Interviewer: A tryptophan sits on a strand of this site, among tyrosines and acidic residues. It belongs to our target, a regulator of ribonuclease activity B domain-containing protein from Armatimonadota.

The target sequence is: MRVDDWAALQYMLDSGVSPDVVCPFEHFLYFDDARLAGFAALALQDAGYQTEVEPATGGGWLLVVYAYHCPRASELERRIEFLERTAESFGGEYDGWGVPVKR

The starting minibinder, 76 residues long, is: MIRLFLSRRKDELPERVLKVLEEYDPEWFREHKDELKKMTFEEFKEFLKELKDKYDFILYIEEYEDRPLIFIELER

Here is the predicted structure of the unmutated complex.
């Protein structure tokens, strides 16, 4: 797992999120071509992910991928690695991830 | 609510940061959208000082050795 992914996950846990609570992680993939984003979205839907495709403000196409799991390193790393490979397979780029943190 | 997100892109602000700005002040965002799209990370840090004085939220920006960004939003 990348150092920045570790740091972000640790910050989430230090902010009071229980490691036993399922969180709605979002992952961000970018494509130059809407068609490629659409193909990636269909492949991810077949793998069980909820997806949304939208034009990116800075140009290109954003594919948002929702993953629901506990905020644990093994769970997050597995999704990141799969999504990195998926983005590359369809000519896109894995950007990063986000999650709401409730108090 | 705190929102945490991380972006590996370093040439432009992450799309989610732009959406946060648009949600909190849509008319102001519309006036500055073209500038925001082109900002470097350093320019955005200076821009945040102005936003902090105007809004009741805090955005944290972290840099790590390979330059990913972590953004943290405080909402009421």
């Amino acid at each position: 797992m990348r150092v920045d992914d570790w740091a972000a996950l640790q910050y989430m846990l230090d902010s009071g999120v229980s490691p036993d609570v399922v969180c709605p992680f979002e992952h961000f993939l970018y494509f130059d071509d809407a068609r490629l984003a659409g193909f990636a979205a269909l492949a991810l839907q077949d793998a069980g992910y909820q997806t949304e495709v939208e034009p990116a403000t800075g140009g290109g196409w954003l594919l948002v991928v929702y993953a629901y799991h506990c905020p644990r390193a093994s769970e997050l790393e597995r999704r990141i690695e799969f999504l990195e490979r998926t983005a590359e397979s369809f000519g896109g780029e894995y950007d990063g991830w986000g999650v709401p943190v409730k108090r | 609510m705190i929102r945490l997100f991380l972006s590996r892109r370093k040439d432009e602000l992450p799309e989610r940061v732009l959406k946060v700005l648009e949600e909190y002040d849509p008319e102001w965002f519309r006036e500055h959208k073209d500038e925001l799209k082109k900002m470097t990370f350093e320019e955005f840090k200076e821009f945040l000082k102005e936003l902090k004085d105007k809004y009741d939220f805090i955005l944290y920006i972290e840099e790590y050795e390979d330059r990913p960004l972590i953004f943290i939003e405080l909402e009421r």

How should we take the outcomes?

Designer: The structures and effects on binding are all computed, so they are presumably sensible estimates, but none is a measurement. Each round edits the working design, meaning the best so far, and only a predicted gain is carried forward.

Interviewer: We begin with R8K+D11E, in a binder loop. What do the original residues touch?

Designer: That is unknown, since the starting binder cannot be placed reliably. With the edits, predicted binding is far stronger, and this becomes the working design. K8 forms a salt bridge with target E93 and a backbone hydrogen bond to D95, while E11 only grazes target T57 and G58. Lysine plausibly suits that acidic patch, but the edits share the credit.

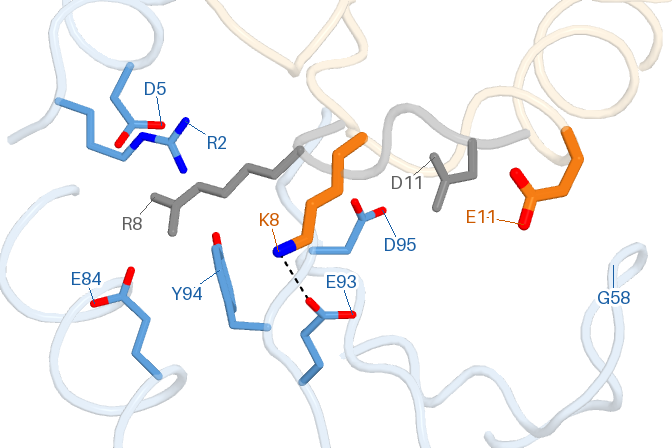
R8K+D11E near target E93, D95 and G58, with old side chains gray, new ones orange and target residues blue. Only one of the repeated predictions is pictured each time, with dashes for its possible hydrogen bonds; the text goes by what most predictions agree on, which may be fewer bonds.

Interviewer: What about F5Y+L69M?

Designer: F5, on the binder's first strand, rests against target F28, and L69, on its third, against target A8 and Y11. Predicted binding is weaker. Both replacements keep those partners, though binder E62 loses its hydrogen bond to target Y11. The contacts explain little more.

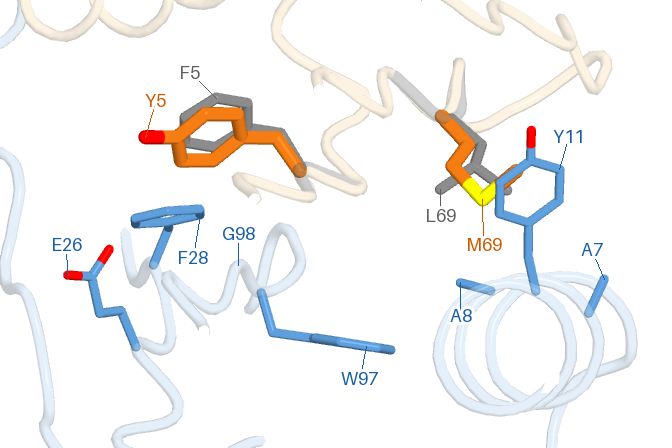
F5Y+L69M with target F28, A8 and Y11.

Interviewer: And R16M+L69G?

Designer: R16, in the binder's first helix, touches target F28 and hydrogen-bonds to Y30, while L69 covers target A8 and Y11. The predicted loss is large, leaving no dependable placement. Methionine lacks arginine's hydrogen-bond donors, and glycine removes packing and can loosen a strand, so either could be responsible.

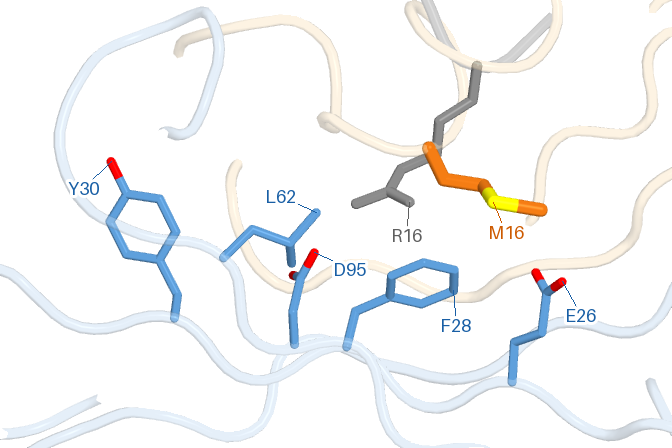
R16M with target F28 and Y30.

Interviewer: How does R9K+D66T fare?

Designer: Both lie in loops. R9 touches target Y30 and D95 and pairs with E93; D66 pairs with target R2 but sits near the similarly charged D4. The combination is computed to be unfavorable. K9 keeps its partners and adds a backbone hydrogen bond to target D95, but T66 loses the salt bridge, and binder E62 again loses its bond to target Y11. Those losses may outweigh the relief from repulsion.

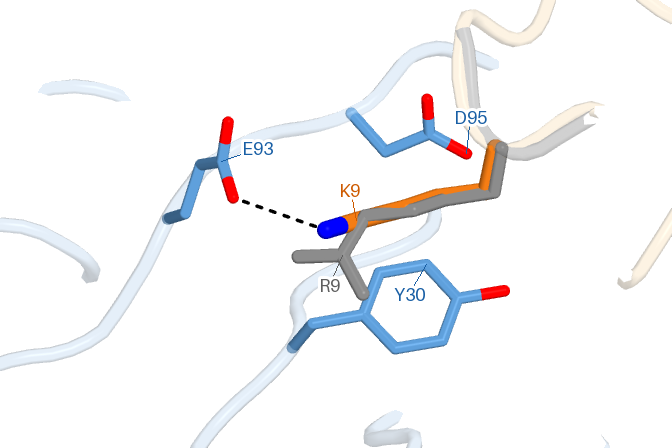
R9K with target Y30, E93 and D95.

Interviewer: Next comes K19R+F71A.

Designer: K19, in the first helix, hardly reaches target E54, and F71, on the third strand, lies against target Y11 and S15. Predicted binding is improved, so both edits stay. R19 makes a salt bridge with target E54, perhaps through its longer reach, and A71 still touches target Y11. That tyrosine trades a hydrogen bond with binder E62 for one with E73 and loses contact with L69. Either edit could drive the gain.

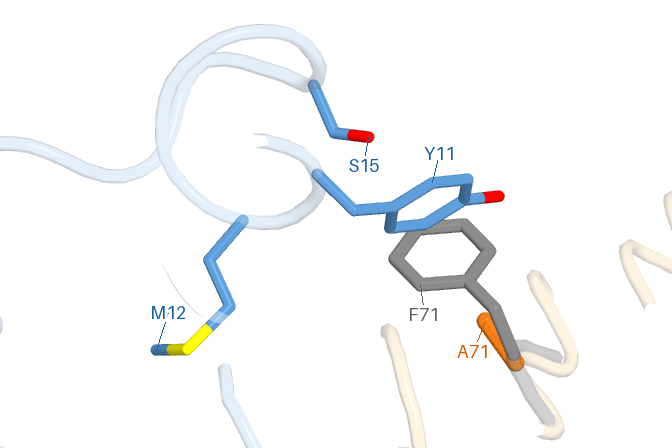
F71A with target Y11, M12 and S15.

Interviewer: What happens with I2A+L4D, on the first strand?

Designer: I2 and L4 make backbone hydrogen bonds with target V101 and V99 respectively. I2 also touches target R103, and L4 target A8 and W97. Predicted binding is much weaker. The binder shifts, both backbone bonds go, A2 has no lasting contact, and the new aspartate lies against target P100. A charge probably suits this nonpolar patch poorly, though trimming I2 may also matter.

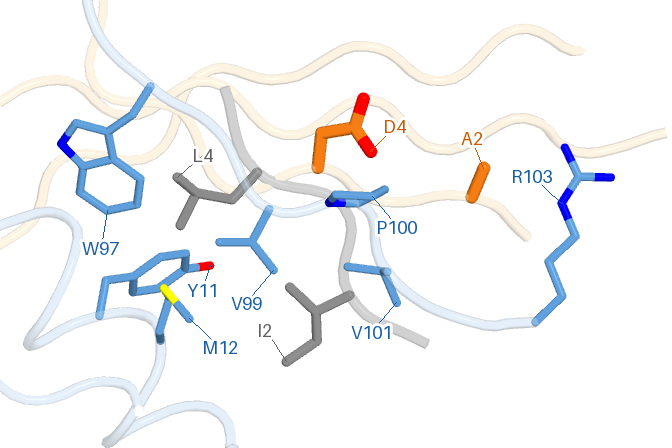
I2A+L4D with target W97, V99, P100 and V101.

Interviewer: And Y60R+Y64H?

Designer: Y60, on the second strand, meets target Y11, while Y64, in a loop, covers target V3, D4 and A7. Predicted binding is essentially unchanged, so neither is kept. R60 still meets target Y11, and H64 retains only target D4. Neither tyrosine seems indispensable.

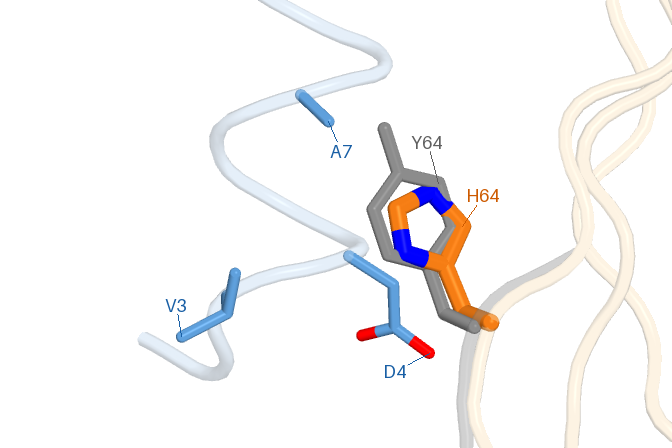
Y64H with target V3, D4 and A7.

Interviewer: What does R3H+Y60H do?

Designer: R3, on the first strand, leans on target P100, and Y60 on target Y11. This is a predicted gain, and both histidines join the working design. H3 only brushes target V99 and P100, while H60 keeps its partner. Binder R16 loses a salt bridge to target D95, and binder E73 its hydrogen bond to target Y11, so the contacts do not explain the gain.

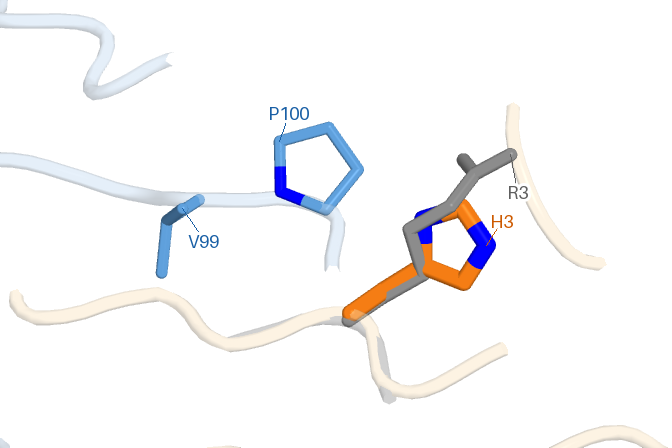
R3H with target V99 and P100.

Interviewer: Then I2L+Y64F?

Designer: I2 touches target V101 and pairs with its backbone; Y64 lies against target D4 and A7. Predicted binding stays about level, and the working design stands. Both replacements preserve those contacts, suggesting that the hydroxyl of binder Y64 contributes little.

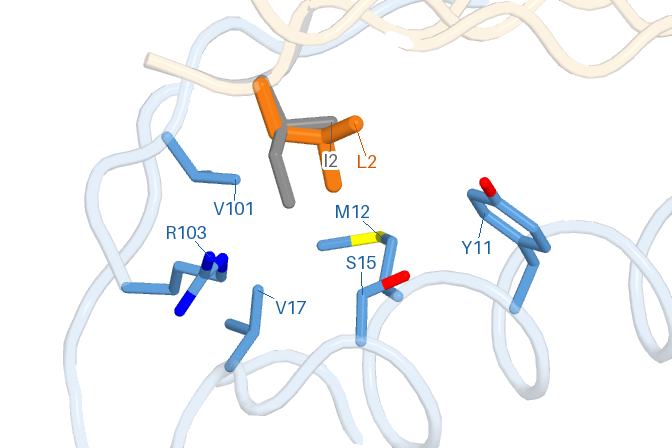
I2L with target V101 and R103.

Interviewer: Y64F appears again in E12I+Y64F.

Designer: E12, in the first helix, touches target Y30, A56 and T57 and hydrogen-bonds to the backbone of T57 and G58. Y64 still meets target D4 and A7. Predicted binding is reduced. F64 keeps its contacts, but I12 retains only target Y30, and binder R9 loses its salt bridge. Since Y64F looked harmless in the previous round, the likelier cause is isoleucine, whose side chain cannot accept hydrogen bonds.

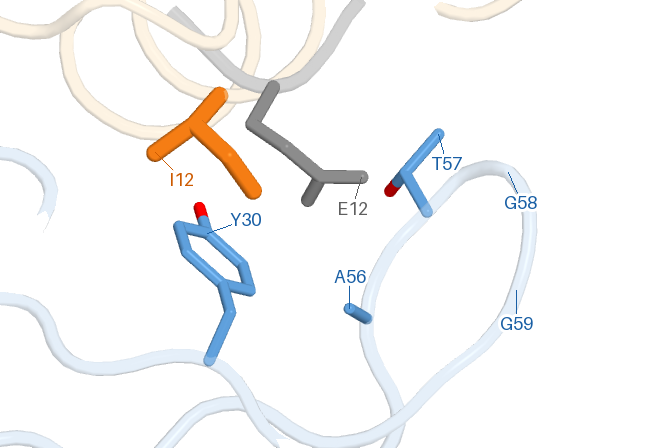
E12I with target Y30, A56, T57 and G58.

Interviewer: And E12I+E15D?

Designer: E12 holds the target loop at T57 and G58, while its helix neighbor E15 just skims T57. The pair is predicted to destabilize the complex greatly. I12 touches only target T57. D15 gains hydrogen bonds to target Y30 and T57, but binder K8 loses its packing against target E93, and binder R9 its salt bridge. The new bonds apparently cannot compensate.

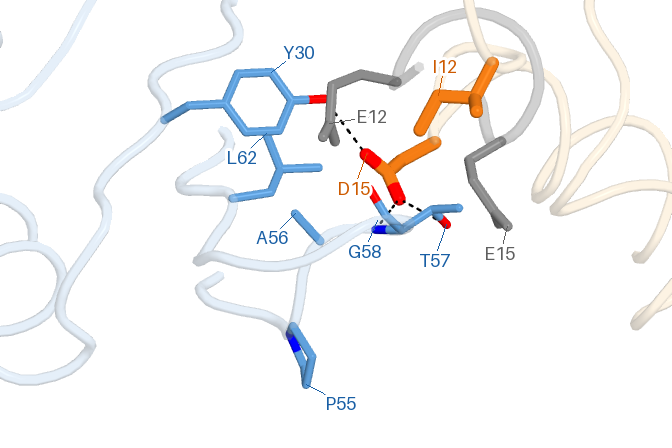
E12I+E15D near target Y30, T57 and L62, with the old binder laid onto the new pose.

Interviewer: What about E65R+L69Y?

Designer: E65, in a loop, has no persistent partner, and L69 now touches only target A8. The result is a predicted loss. R65 also finds no partner, while Y69 spreads over target A7, A8 and Y11, and binder L6 loses target D5. The larger ring may disturb neighboring packing, although the charge reversal could contribute.

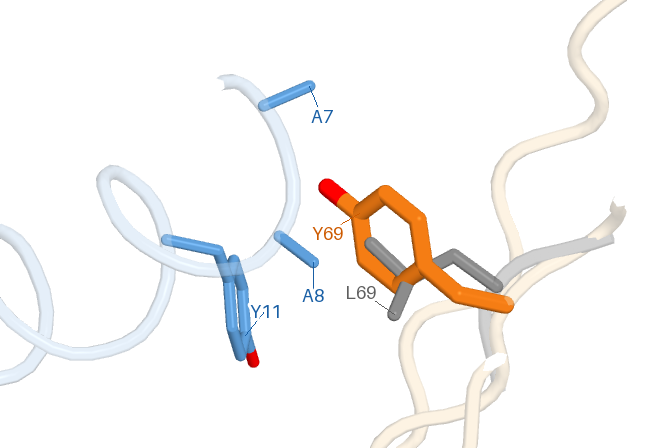
L69Y with target A7, A8 and Y11.

Interviewer: How does F5I+R9N turn out?

Designer: F5 sits against target F28, and R9 spans target Y30, D95 and E93. Predicted binding is weaker. I5 makes only glancing contacts. N9 hydrogen-bonds to target Y30 but has no salt bridge, and binder E12 loses its bonds to the target loop. Losing either the aromatic packing or the charge could account for it.

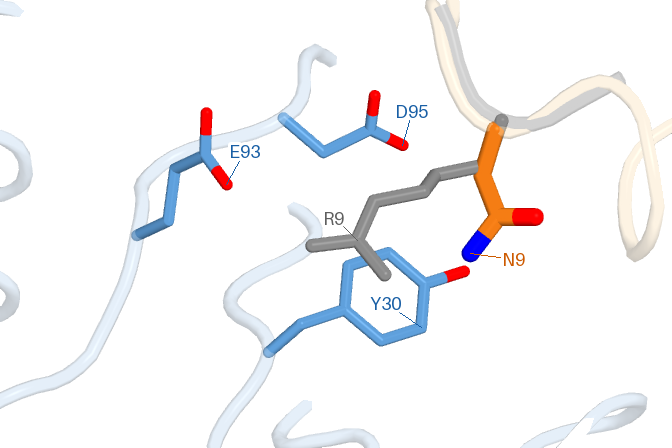
R9N with target Y30, E93 and D95.

Interviewer: Next is E11K+E12L.

Designer: E11 brushes target T57 and G58, whose backbone E12 binds. The edits are computed to be unfavorable. K11 has no stable contact. L12 keeps the packing against target Y30, A56 and T57 without the hydrogen bonds, and binder R16 loses its bond to target Y30. This suggests packing alone is insufficient here, though E11K is not ruled out.

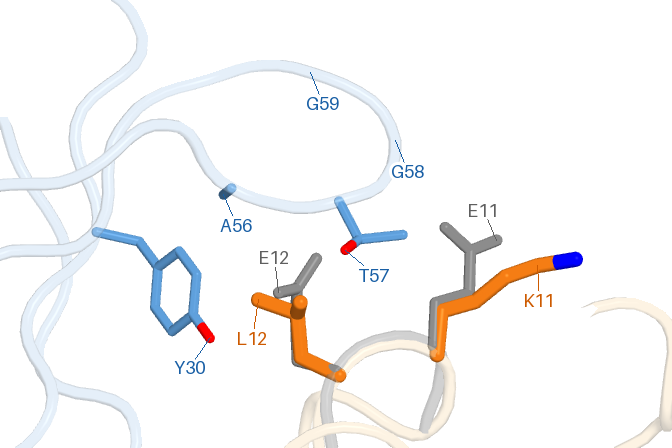
E11K+E12L with target Y30, A56, T57 and G58.

Interviewer: And L6V+K8A?

Designer: L6, on the first strand, touches target D4, D5 and W97 and pairs with the tryptophan's backbone. K8 engages target E93 and D95. Predicted binding is sharply reduced. Both positions keep their backbone bonds, but V6 loses target D5, and the new alanine loses the lysine's packing and salt bridge. Binder R67 also loses its bond to target D95. Backbone pairing seems to need side-chain support.

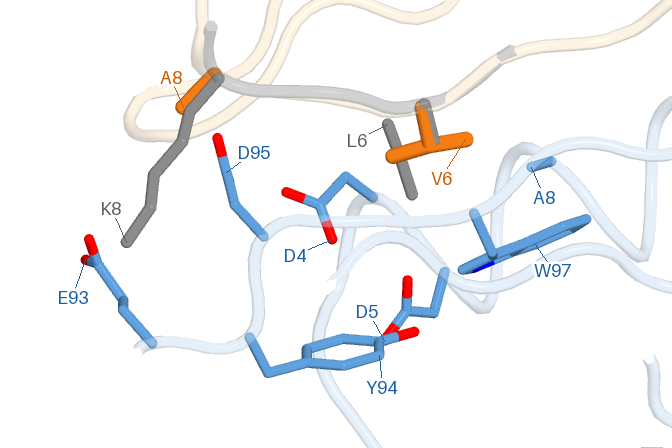
L6V+K8A with target D5, E93, D95 and W97.

Interviewer: What follows from L4M+E15H?

Designer: L4 sits against target A8 and W97, and E15 lightly meets target T57. Predicted binding is about the same, so neither is adopted. M4 keeps its backbone bond and touches target A8, Y11, M12 and V99, while H15 settles against target T57. Another nonpolar side chain seems acceptable at binder position 4.

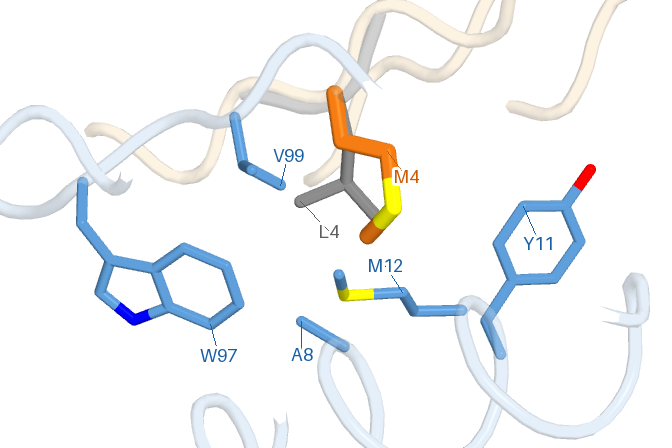
L4M with target A8, Y11, M12, W97 and V99.

Interviewer: Then E11S+A71P?

Designer: E11 grazes target T57 and G58, and A71 touches target Y11. There is a large predicted loss, and the binder can no longer be placed with confidence. Proline lacks a backbone amide hydrogen and may disrupt the third strand, though its effect is not isolated.

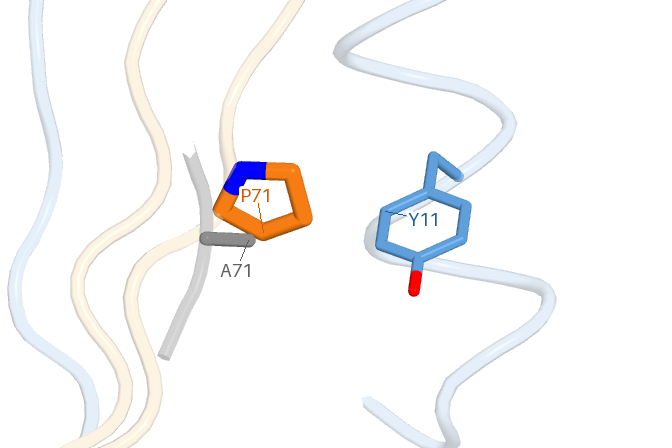
A71P with target Y11.

Interviewer: What about E12Y+Y64G?

Designer: E12 hydrogen-bonds to the target loop, and Y64 covers target D4 and A7. These edits are predicted to destabilize the complex. Y12 lies against target T57 and G58 without those bonds, G64 has no lasting contact, and binder L4 exchanges target A8 and W97 for Y11 and V99. Weakening two separate holds probably lets the interface rearrange.

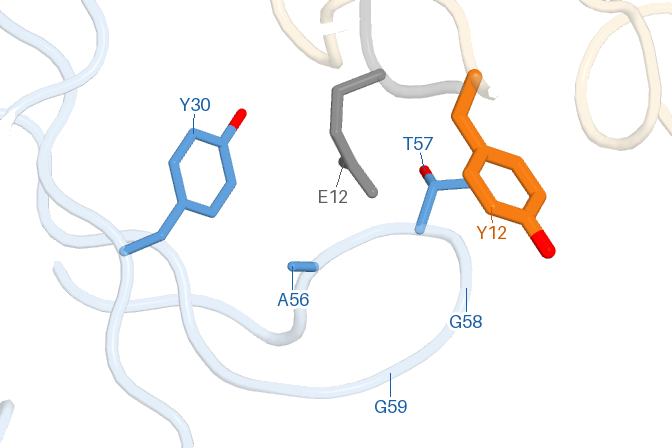
E12Y with target Y30, T57 and G58.

Interviewer: And Y64T+L69W?

Designer: Both face a target helix, Y64 at its D4 and A7, and L69 at its A8. Predicted binding is reduced. T64 scarcely reaches target D4, W69 covers target A7, A8 and Y11, and binder L6 loses target D5, as in the L69Y round. Extra bulk at 69, the missing ring at 64, or both may be responsible.

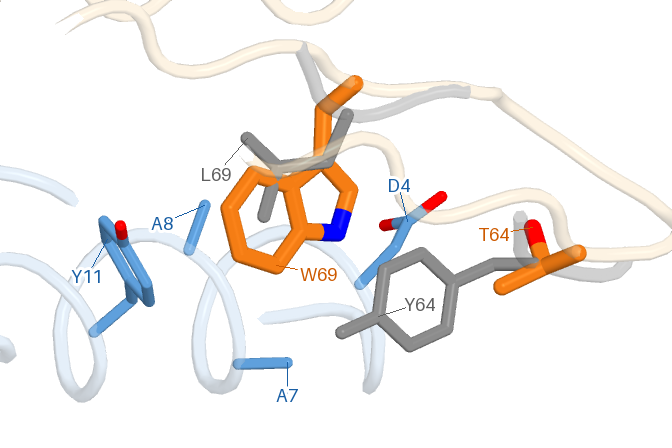
Y64T+L69W with target D4, A7, A8 and Y11.

Interviewer: Which design comes out best overall?

Designer: The one carrying R8K+D11E, K19R+F71A and R3H+Y60H. Its predicted binding is far stronger than the starting design's, and its interface is modelled with confidence.

Its sequence is: MIHLFLSKRKEELPERVLRVLEEYDPEWFREHKDELKKMTFEEFKEFLKELKDKYDFILHIEEYEDRPLIAIELER

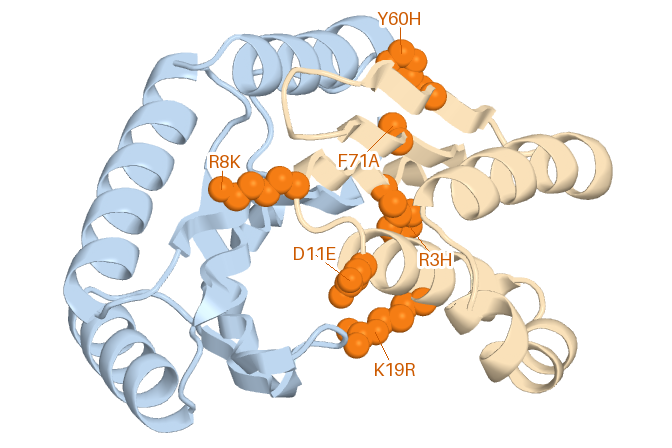
The whole final complex, with the target pale blue, the binder pale orange and side chains that differ from the start as orange spheres.

Interviewer: So what does this target want from a binder?

Designer: The predictions favor a strand whose positions 2, 4 and 6 pair with the backbone of target V101, V99 and W97 and carry sizable nonpolar side chains, with phenylalanine at 5 against target F28. They favor positive charges facing the target's acids: binder K8 and R9 at E93 and D95, binder R19 at E54, and binder R67 at D4 and D5. They also favor glutamate at 12 for the backbone of target T57 and G58, and arginine at 16 for target F28 and Y30. Along the target helix, a ring at 64, leucine at 69, histidine at 60 and alanine at 71 fit well.

Because the edits come in pairs, individual preferences remain inferences. Still, the predictions argue against a charge at binder position 4, shortening K8 or R9, hydrophobic replacements for E12, glycine or large rings at 69, and proline in the third strand.